Engineer: The target is cobalamin biosynthesis protein CbiX from Rhodocyclales.

Target sequence: MDALILLAHGARDPDWAAPLRRLQEVVGRQTDAEVHLAFLEFMLPTLPVAIDTAVERGASRISVLPVFLAQSGHVKRDLPEILAQAQSRHPQVSLDLYPALGEAPEVIAALAAAALRAHDGA

Starting minibinder: HEMTDEELVDFMRDHARRQFDEYDEEDLLTPADAREFRAILRFFDVLIDDALERGDDFEALIYLIFFMEEVLEFFDDVEERVRRRRRNQ

Structure prediction before any mutation:
Amino acid sequence: MDALILLAHGARDPDWAAPLRRLQEVVGRQTDAEVHLAFLEFMLPTLPVAIDTAVERGASRISVLPVFLAQSGHVKRDLPEILAQAQSRHPQVSLDLYPALGEAPEVIAALAAAALRAHDGA
Amino acid sequence: HEMTDEELVDFMRDHARRQFDEYDEEDLLTPADAREFRAILRFFDVLIDDALERGDDFEALIYLIFFMEEVLEFFDDVEERVRRRRRNQ
């Protein structure tokens, strides 16, 4: 089966995760894939653990989607290494990293359109 | 009962303001920081409210997540500056 991992930075206060849990619910209703949350800092599960868990549950294809505007320099460096190590642990799994959600052309277009609508309606 | 999308937006806006106020009470913020925080709030309020008015709850949720990321980055920058000052004293 397929798994989708929504990756966020994390926060010390768990209340900050509420929009991400809503996103998980909304996406989960629209796909047969298992939808997991994972965090870079402060919160569990971490990305490596989330990948291992998805494999244990029977995932053969795992997609990682960073749910943020843009990747920082250390995230750009660290994510490929995390995925390479996970791929080494699970050589039988297809493991892919998507561009950050904020970098997707359709998201950029939506942001631009929304900003123009707000400017014109002001 | 679960929150509506509008209730979730309000909850997160209030949460961000409360956390800002805690930093302000500790004298950790400059006037420039306060201007930046207000700009973040205004920018995302416009985007989120526009999406909600059009009934695009998913678009509003995406903007709310980006708002969250910007606010958390703002707080991280403040904390990093405070740590740097304490090391230099």

All structures and outcomes here are computed, not measured.

What happens with the binder mutations Phe11 to Tyr, Ala16 to Arg and Arg54 to Lys?

Analyst: Predicted binding is much weaker. Tyr11 adds a hydrogen bond to target Asp15 and Arg16 a salt bridge to target Asp13, but Lys54 loses the packing on target Arg117. Binder Met12 and His15 also lose contacts, so the new polar bonds may come at their neighbours' expense.

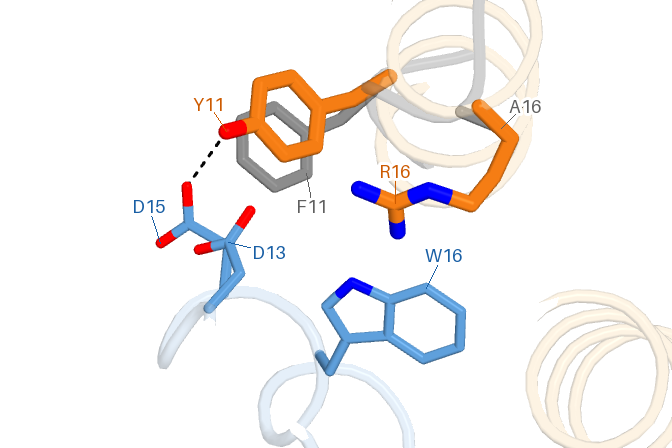
Phe11 to Tyr and Ala16 to Arg near target Asp13, Asp15 and Trp16, with old side chains gray, new ones orange and target residues blue. Only one of the repeated predictions is pictured each time, with dashes for its possible hydrogen bonds; the text goes by what most predictions agree on, which may be fewer bonds.

Engineer: What about Glu2 to Gln, in the binder's opening loop?

Analyst: Predicted binding is essentially unchanged. A hydrogen bond to target Glu25 replaces a like-charge pairing with it, to no clear benefit. The starting design remains the current lead.

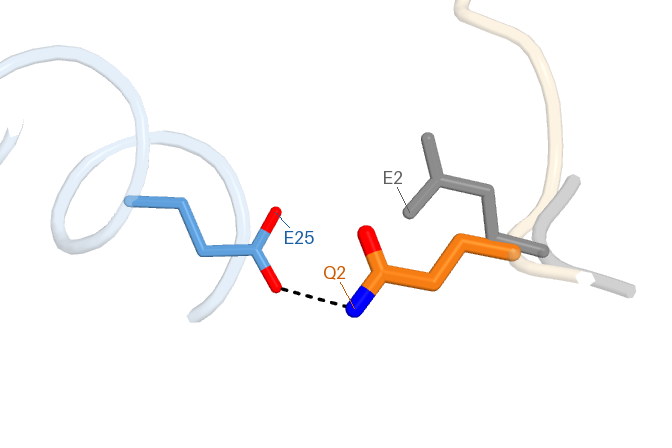
Glu2 to Gln beside target Glu25.

Engineer: And Leu61 to Arg, Phe66 to Met and Leu72 to Tyr, all in helix 3?

Analyst: This variant is predicted to destabilize the complex severely, leaving no reliable binding arrangement. All three original residues pack against the target. Arg61 may be especially awkward, putting a positive charge where leucine meets target Pro19, Arg22 and Leu23.

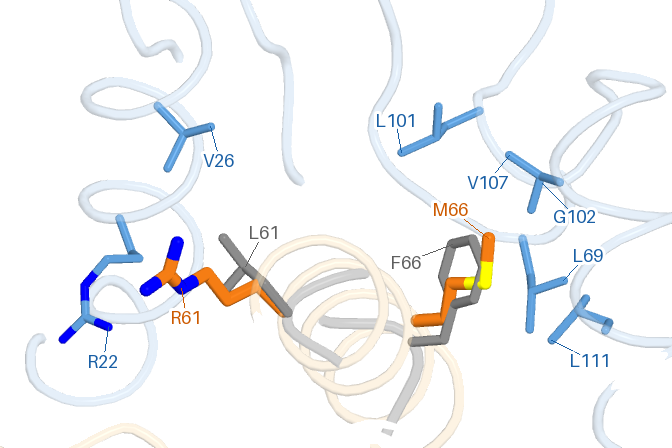
Phe66 to Met and Leu61 to Arg, with target Arg22, Val26, Leu69 and Val107.

Engineer: How do Glu2 to Phe, Asp5 to Gly and Arg54 to Lys fare?

Analyst: They are expected to hurt. Phe2 only grazes the target, Gly5 gives up the salt bridge to target Arg22, and Lys54 leaves target Arg117. Binder Glu59 also loses its bridge to Arg117, so weaker charge pairing may contribute.

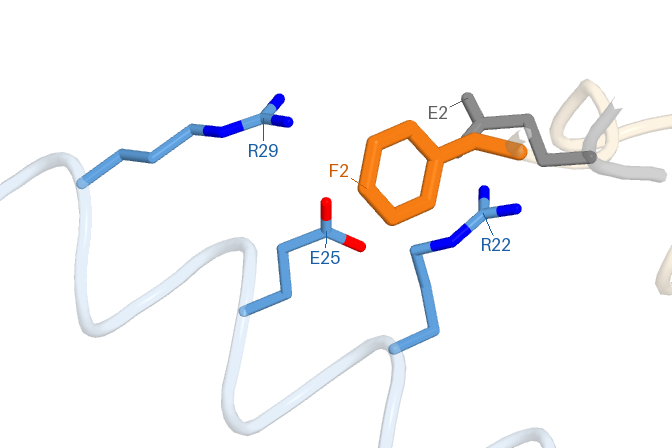
Glu2 to Phe near target Arg22, Glu25 and Arg29.

Engineer: What does Leu72 to Tyr do alone?

Analyst: It is predicted to diminish binding. Leucine rests on target Ala11 and Trp16, whereas tyrosine lies against target His9 and hydrogen-bonds to Glu41. Binder His15 and Gln19 lose their hydrogen bonds to Trp16, suggesting that the larger ring unsettles this patch.

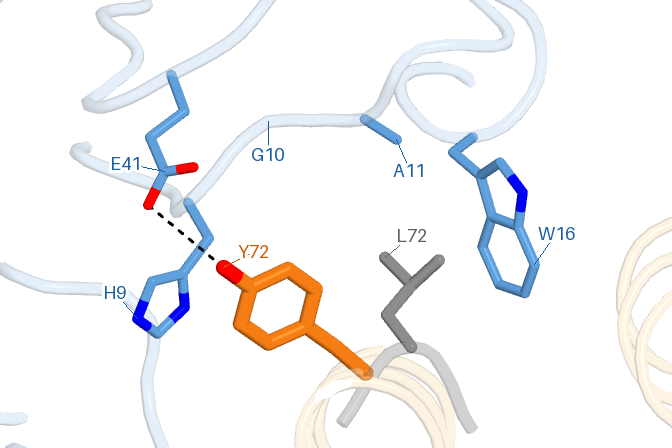
Leu72 to Tyr among target His9, Ala11, Trp16 and Glu41.

Engineer: And Leu61 to Glu?

Analyst: Predicted binding is far weaker, and the binder has no dependable placement. Although target Arg22 is nearby, leucine also covers target Pro19 and Leu23. Burying a charge against those nonpolar residues is probably costly, which fits the arginine variant too.

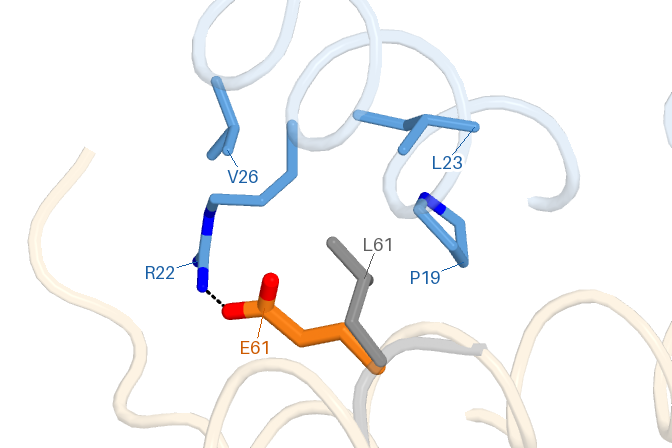
Leu61 to Glu facing target Pro19, Arg22, Leu23 and Val26.

Engineer: What comes of Phe66 to Val?

Analyst: It is predicted to destabilize the complex. The ring reaches target Phe68, Leu69, Leu101, Gly102 and Val107, while valine reaches only Leu69. It is still hydrophobic, but seemingly too small for this pocket.

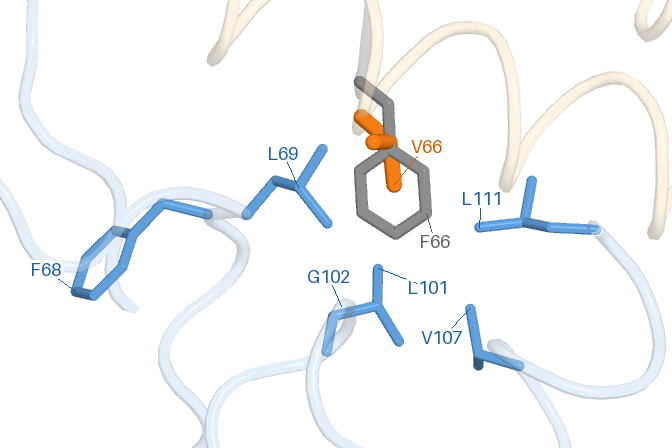
Phe66 to Val with target Phe68, Leu69, Leu101, Gly102 and Val107.

Engineer: Take Ala16 to Tyr, Asp50 to Glu and Met68 to Trp together.

Analyst: They are expected to hurt badly, and no trustworthy pose emerges. Ala16 and Met68 both sit by target Trp16, so two large rings might crowd it. Asp50's salt bridge to target Arg117 is also at stake, and the effects cannot be separated.

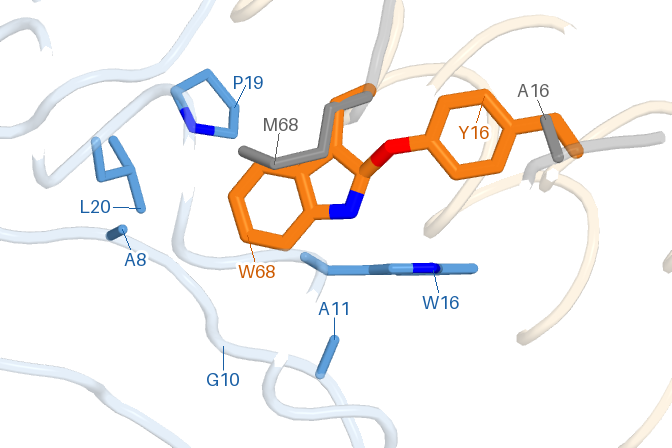
Met68 to Trp and Ala16 to Tyr around target Trp16, Pro19 and Leu20.

Engineer: How about Tyr63 to Glu, in helix 3?

Analyst: Predicted binding is weaker. Tyrosine packs against target Leu111 and Ala114 and hydrogen-bonds to the backbone of Ala110. Glutamate just brushes Ala114, and its charge probably suits this nonpolar surface poorly.

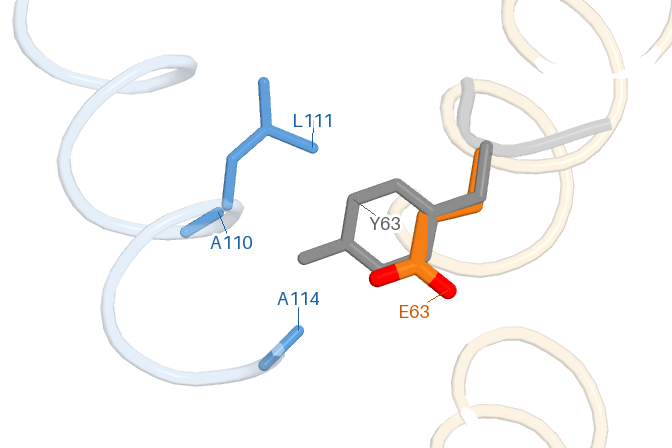
Tyr63 to Glu opposite target Ala110, Leu111 and Ala114.

Engineer: And His15 to Leu, in helix 1?

Analyst: That is predicted to boost binding, and it becomes the current lead. Leucine keeps the packing on target Asp15 and Trp16 while giving up hydrogen bonds to target Asp13 and Trp16. Those bonds may barely repay the cost of stripping water from histidine.

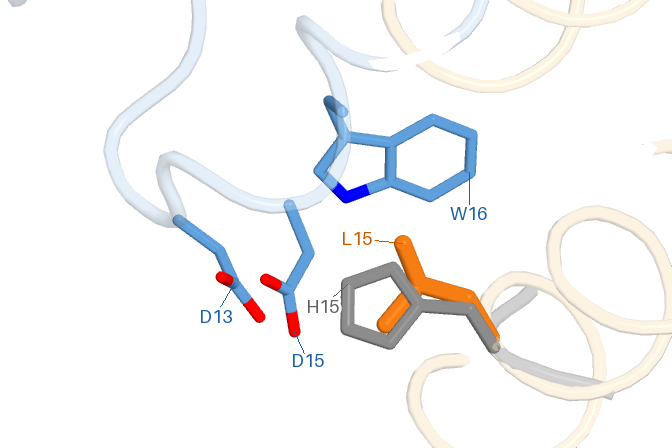
His15 to Leu beside target Asp13, Asp15 and Trp16.

Engineer: What of Leu8 to Val, Glu59 to Lys, Leu64 to Ile and Phe66 to Tyr?

Analyst: The set is predicted to diminish binding sharply. Val8 shifts from target Ala18 to Pro19, Ile64 stays on Pro19, and Lys59 finds no partner. Tyr66 gains a hydrogen bond to the backbone of target Gly102 but loses Val107. Binder Glu79's salt bridge to target Arg12 also disappears, leaving no single culprit.

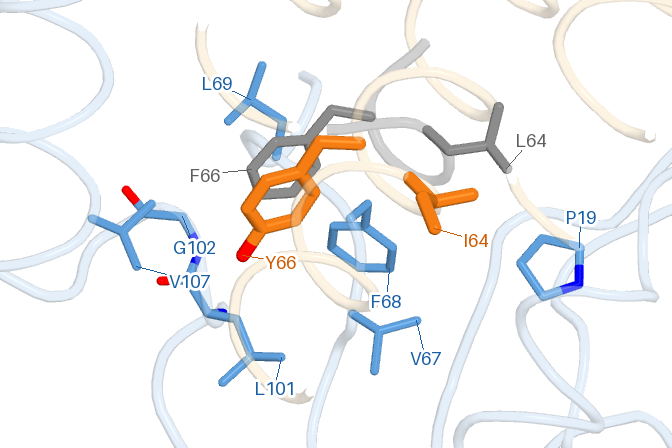
Phe66 to Tyr and Leu64 to Ile with target Pro19, Phe68, Gly102 and Val107.

Engineer: Does Gln19 to Ile, in helix 1, change anything?

Analyst: It is expected to hurt. Glutamine hydrogen-bonds to target Trp16, whereas isoleucine only leans on it. Unlike those of binder His15, this bond appears worth keeping.

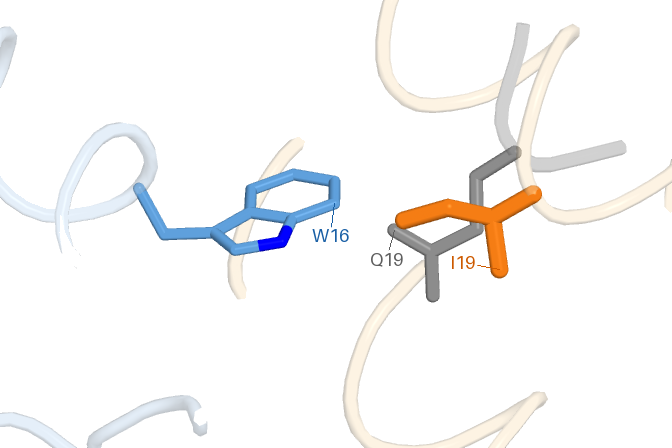
Gln19 to Ile beside target Trp16.

Engineer: What about Glu2 to Tyr?

Analyst: Predicted binding stays about level, so the current lead stands. Tyrosine removes the like charge near target Glu25 but makes no lasting contact. This loop position seems to matter little.

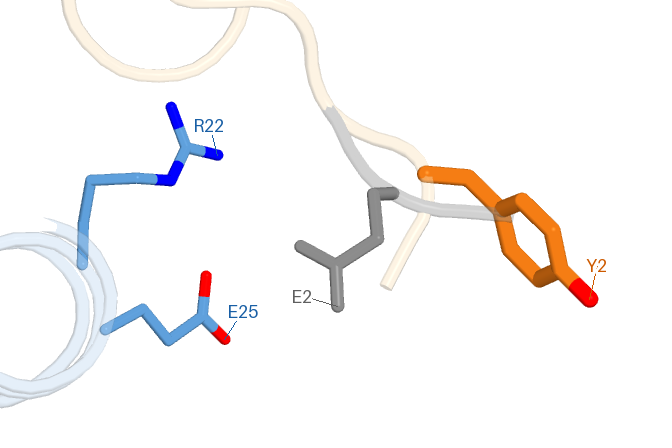
Glu2 to Tyr near target Arg22 and Glu25.

Engineer: And Met12 to Ile, in helix 1?

Analyst: It is predicted to stabilize the complex and joins Leu15 in the current lead. Both side chains contact target Trp16 and Pro19, and binder Leu8 now reaches Pro19 as well. The less flexible isoleucine may fit more snugly.

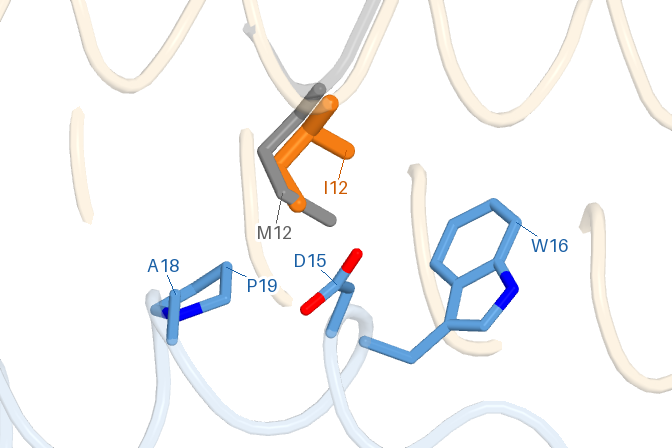
Met12 to Ile against target Trp16 and Pro19.

Engineer: How does a variant with Ala16 to Gly, Asp50 to Pro and Phe66 to Tyr compare?

Analyst: Its predicted binding is weaker. Gly16 loosens the contact with target Trp16, and Pro50 forfeits the salt bridge to target Arg117. Tyr66 bonds to the backbone of target Gly102 but loses packing on Phe68 and Leu101. Glycine and proline may also weaken their helices.

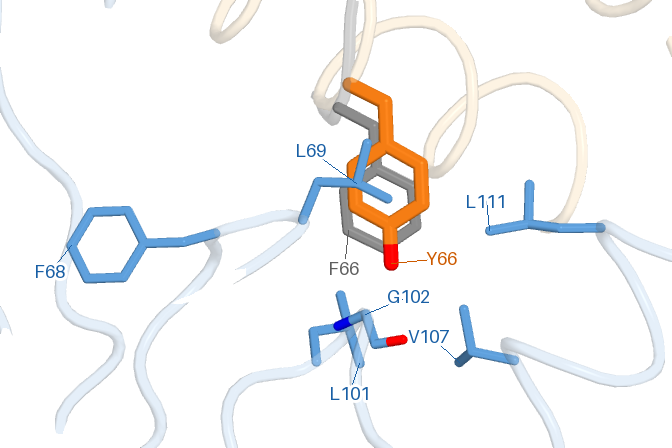
Phe66 to Tyr with target Phe68, Leu69, Leu101, Gly102 and Val107.

Engineer: And Thr4 to Val, Leu47 to Ile, Leu64 to Tyr and Phe75 to Tyr?

Analyst: These are predicted to destabilize the complex greatly. Positions 4 and 75 remain marginal, and Ile47 keeps target Ala114. Tyr64, however, loses leucine's contact with target Pro19, while binder Asp5 and Leu8 let go of target Arg22. The larger ring may displace its neighbours, though nothing isolates it.

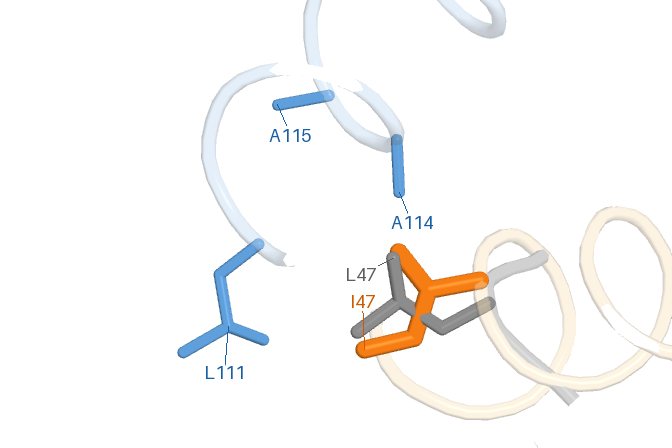
Leu47 to Ile facing target Leu111, Ala114 and Ala115.

Engineer: What happens with Glu59 to Leu, Tyr63 to Met and Met68 to Arg?

Analyst: Predicted binding is stronger, and all three enter the current lead. Glu59 only skims target Arg117, whereas leucine packs on target Ala110. Met63 keeps target Leu111 without tyrosine's hydrogen bond. Arg68 loses target Pro19 but still lies along Trp16 and Leu20, adding hydrogen bonds to the His9 backbone and to Trp16. Its long stem and polar tip plausibly suit that mixed site, but the credit belongs to the group.

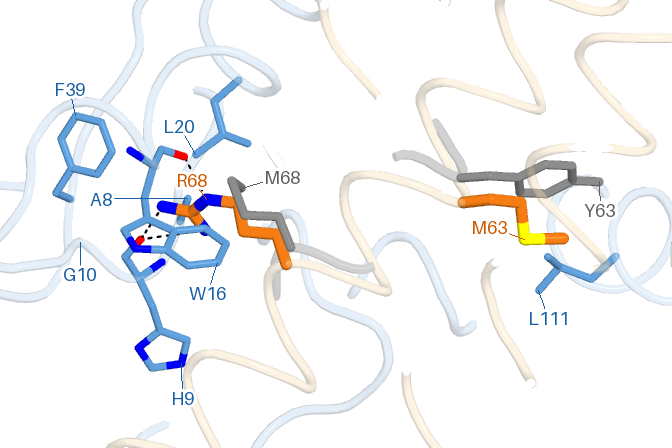
Met68 to Arg and Tyr63 to Met with target His9, Trp16, Leu20 and Leu111.

Engineer: What about Arg13 to Phe, Glu69 to Asp, Phe74 to Leu and Glu79 to Asp?

Analyst: They are expected to help, and this variant becomes the current lead. Positions 13 and 74 make no stable target contact, Asp69 largely withdraws from target His9 and Phe68, and Asp79 keeps the salt bridge to target Arg12. The contacts do not explain the gain.

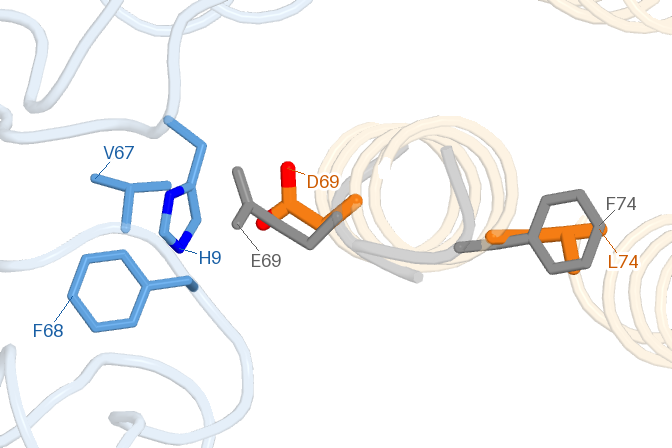
Glu69 to Asp and Phe74 to Leu, with target His9, Val67 and Phe68.

Engineer: And Asp5 to Pro, Phe11 to Ala, Leu47 to Met and Leu72 to Pro?

Analyst: They are predicted to diminish binding considerably. Pro5 loses the salt bridge to target Arg22, and Ala11 no longer reaches target Asp15. Met47 and Pro72 keep their predecessors' contacts, though a proline within helix 3 could distort it.

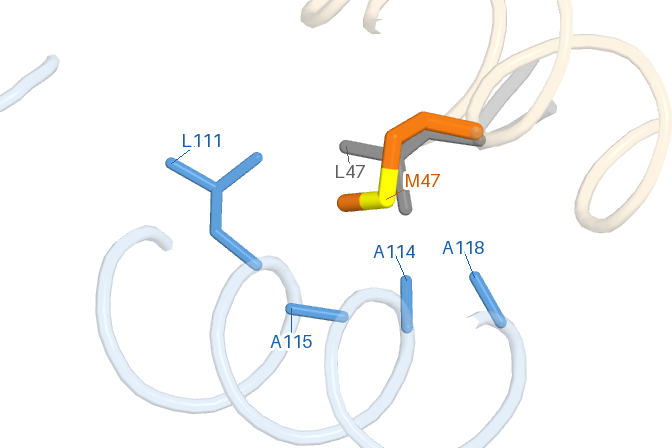
Leu47 to Met facing target Leu111, Ala114, Ala115 and Ala118.

Engineer: Which design is best overall?

Analyst: The one carrying Ile12, Phe13, Leu15, Leu59, Met63, Arg68, Asp69, Leu74 and Asp79. Its modelled interface is confident, and its predicted binding is far stronger than the starting design's.

Final sequence: HEMTDEELVDFIFDLARRQFDEYDEEDLLTPADAREFRAILRFFDVLIDDALERGDDFLALIMLIFFRDEVLELFDDVDERVRRRRRNQ

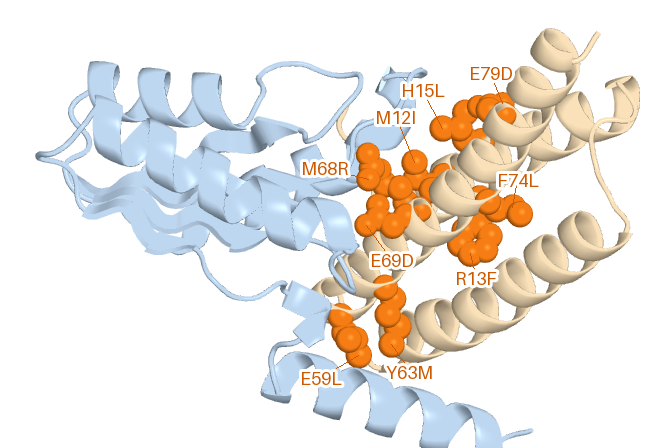
The final complex, with the target pale blue, the binder pale orange and side chains that differ from the start as orange spheres.

Engineer: So what does this target want from a binder?

Analyst: The predictions favor a hydrophobic face on helix 3. Binder Phe58, Leu61, Leu64 and Ile65 cover the target helix from Pro19 to Val26, and Phe66 fills the pocket by target Phe68, Leu69 and Val107. Leu59 and Met63, supported only as part of a group, meet target Ala110 and Leu111.

Around target Trp16, they favor aliphatic side chains at binder positions 12, 15 and 72, plus a hydrogen-bonding Gln19. Arg68 fits there too, though it is never tested alone. At the rim, binder Asp5, Asp50 and Asp79 pair with target Arg22, Arg117 and Arg12, while position 2 is tolerant.

The predictions argue against charge at binder position 61, glutamate at 63, a small residue at 66 and tyrosine at 72. Less directly, they discourage large side chains at 16 and 64 and prolines within helices. An extra hydrogen bond is no reason to give up well-fitted packing.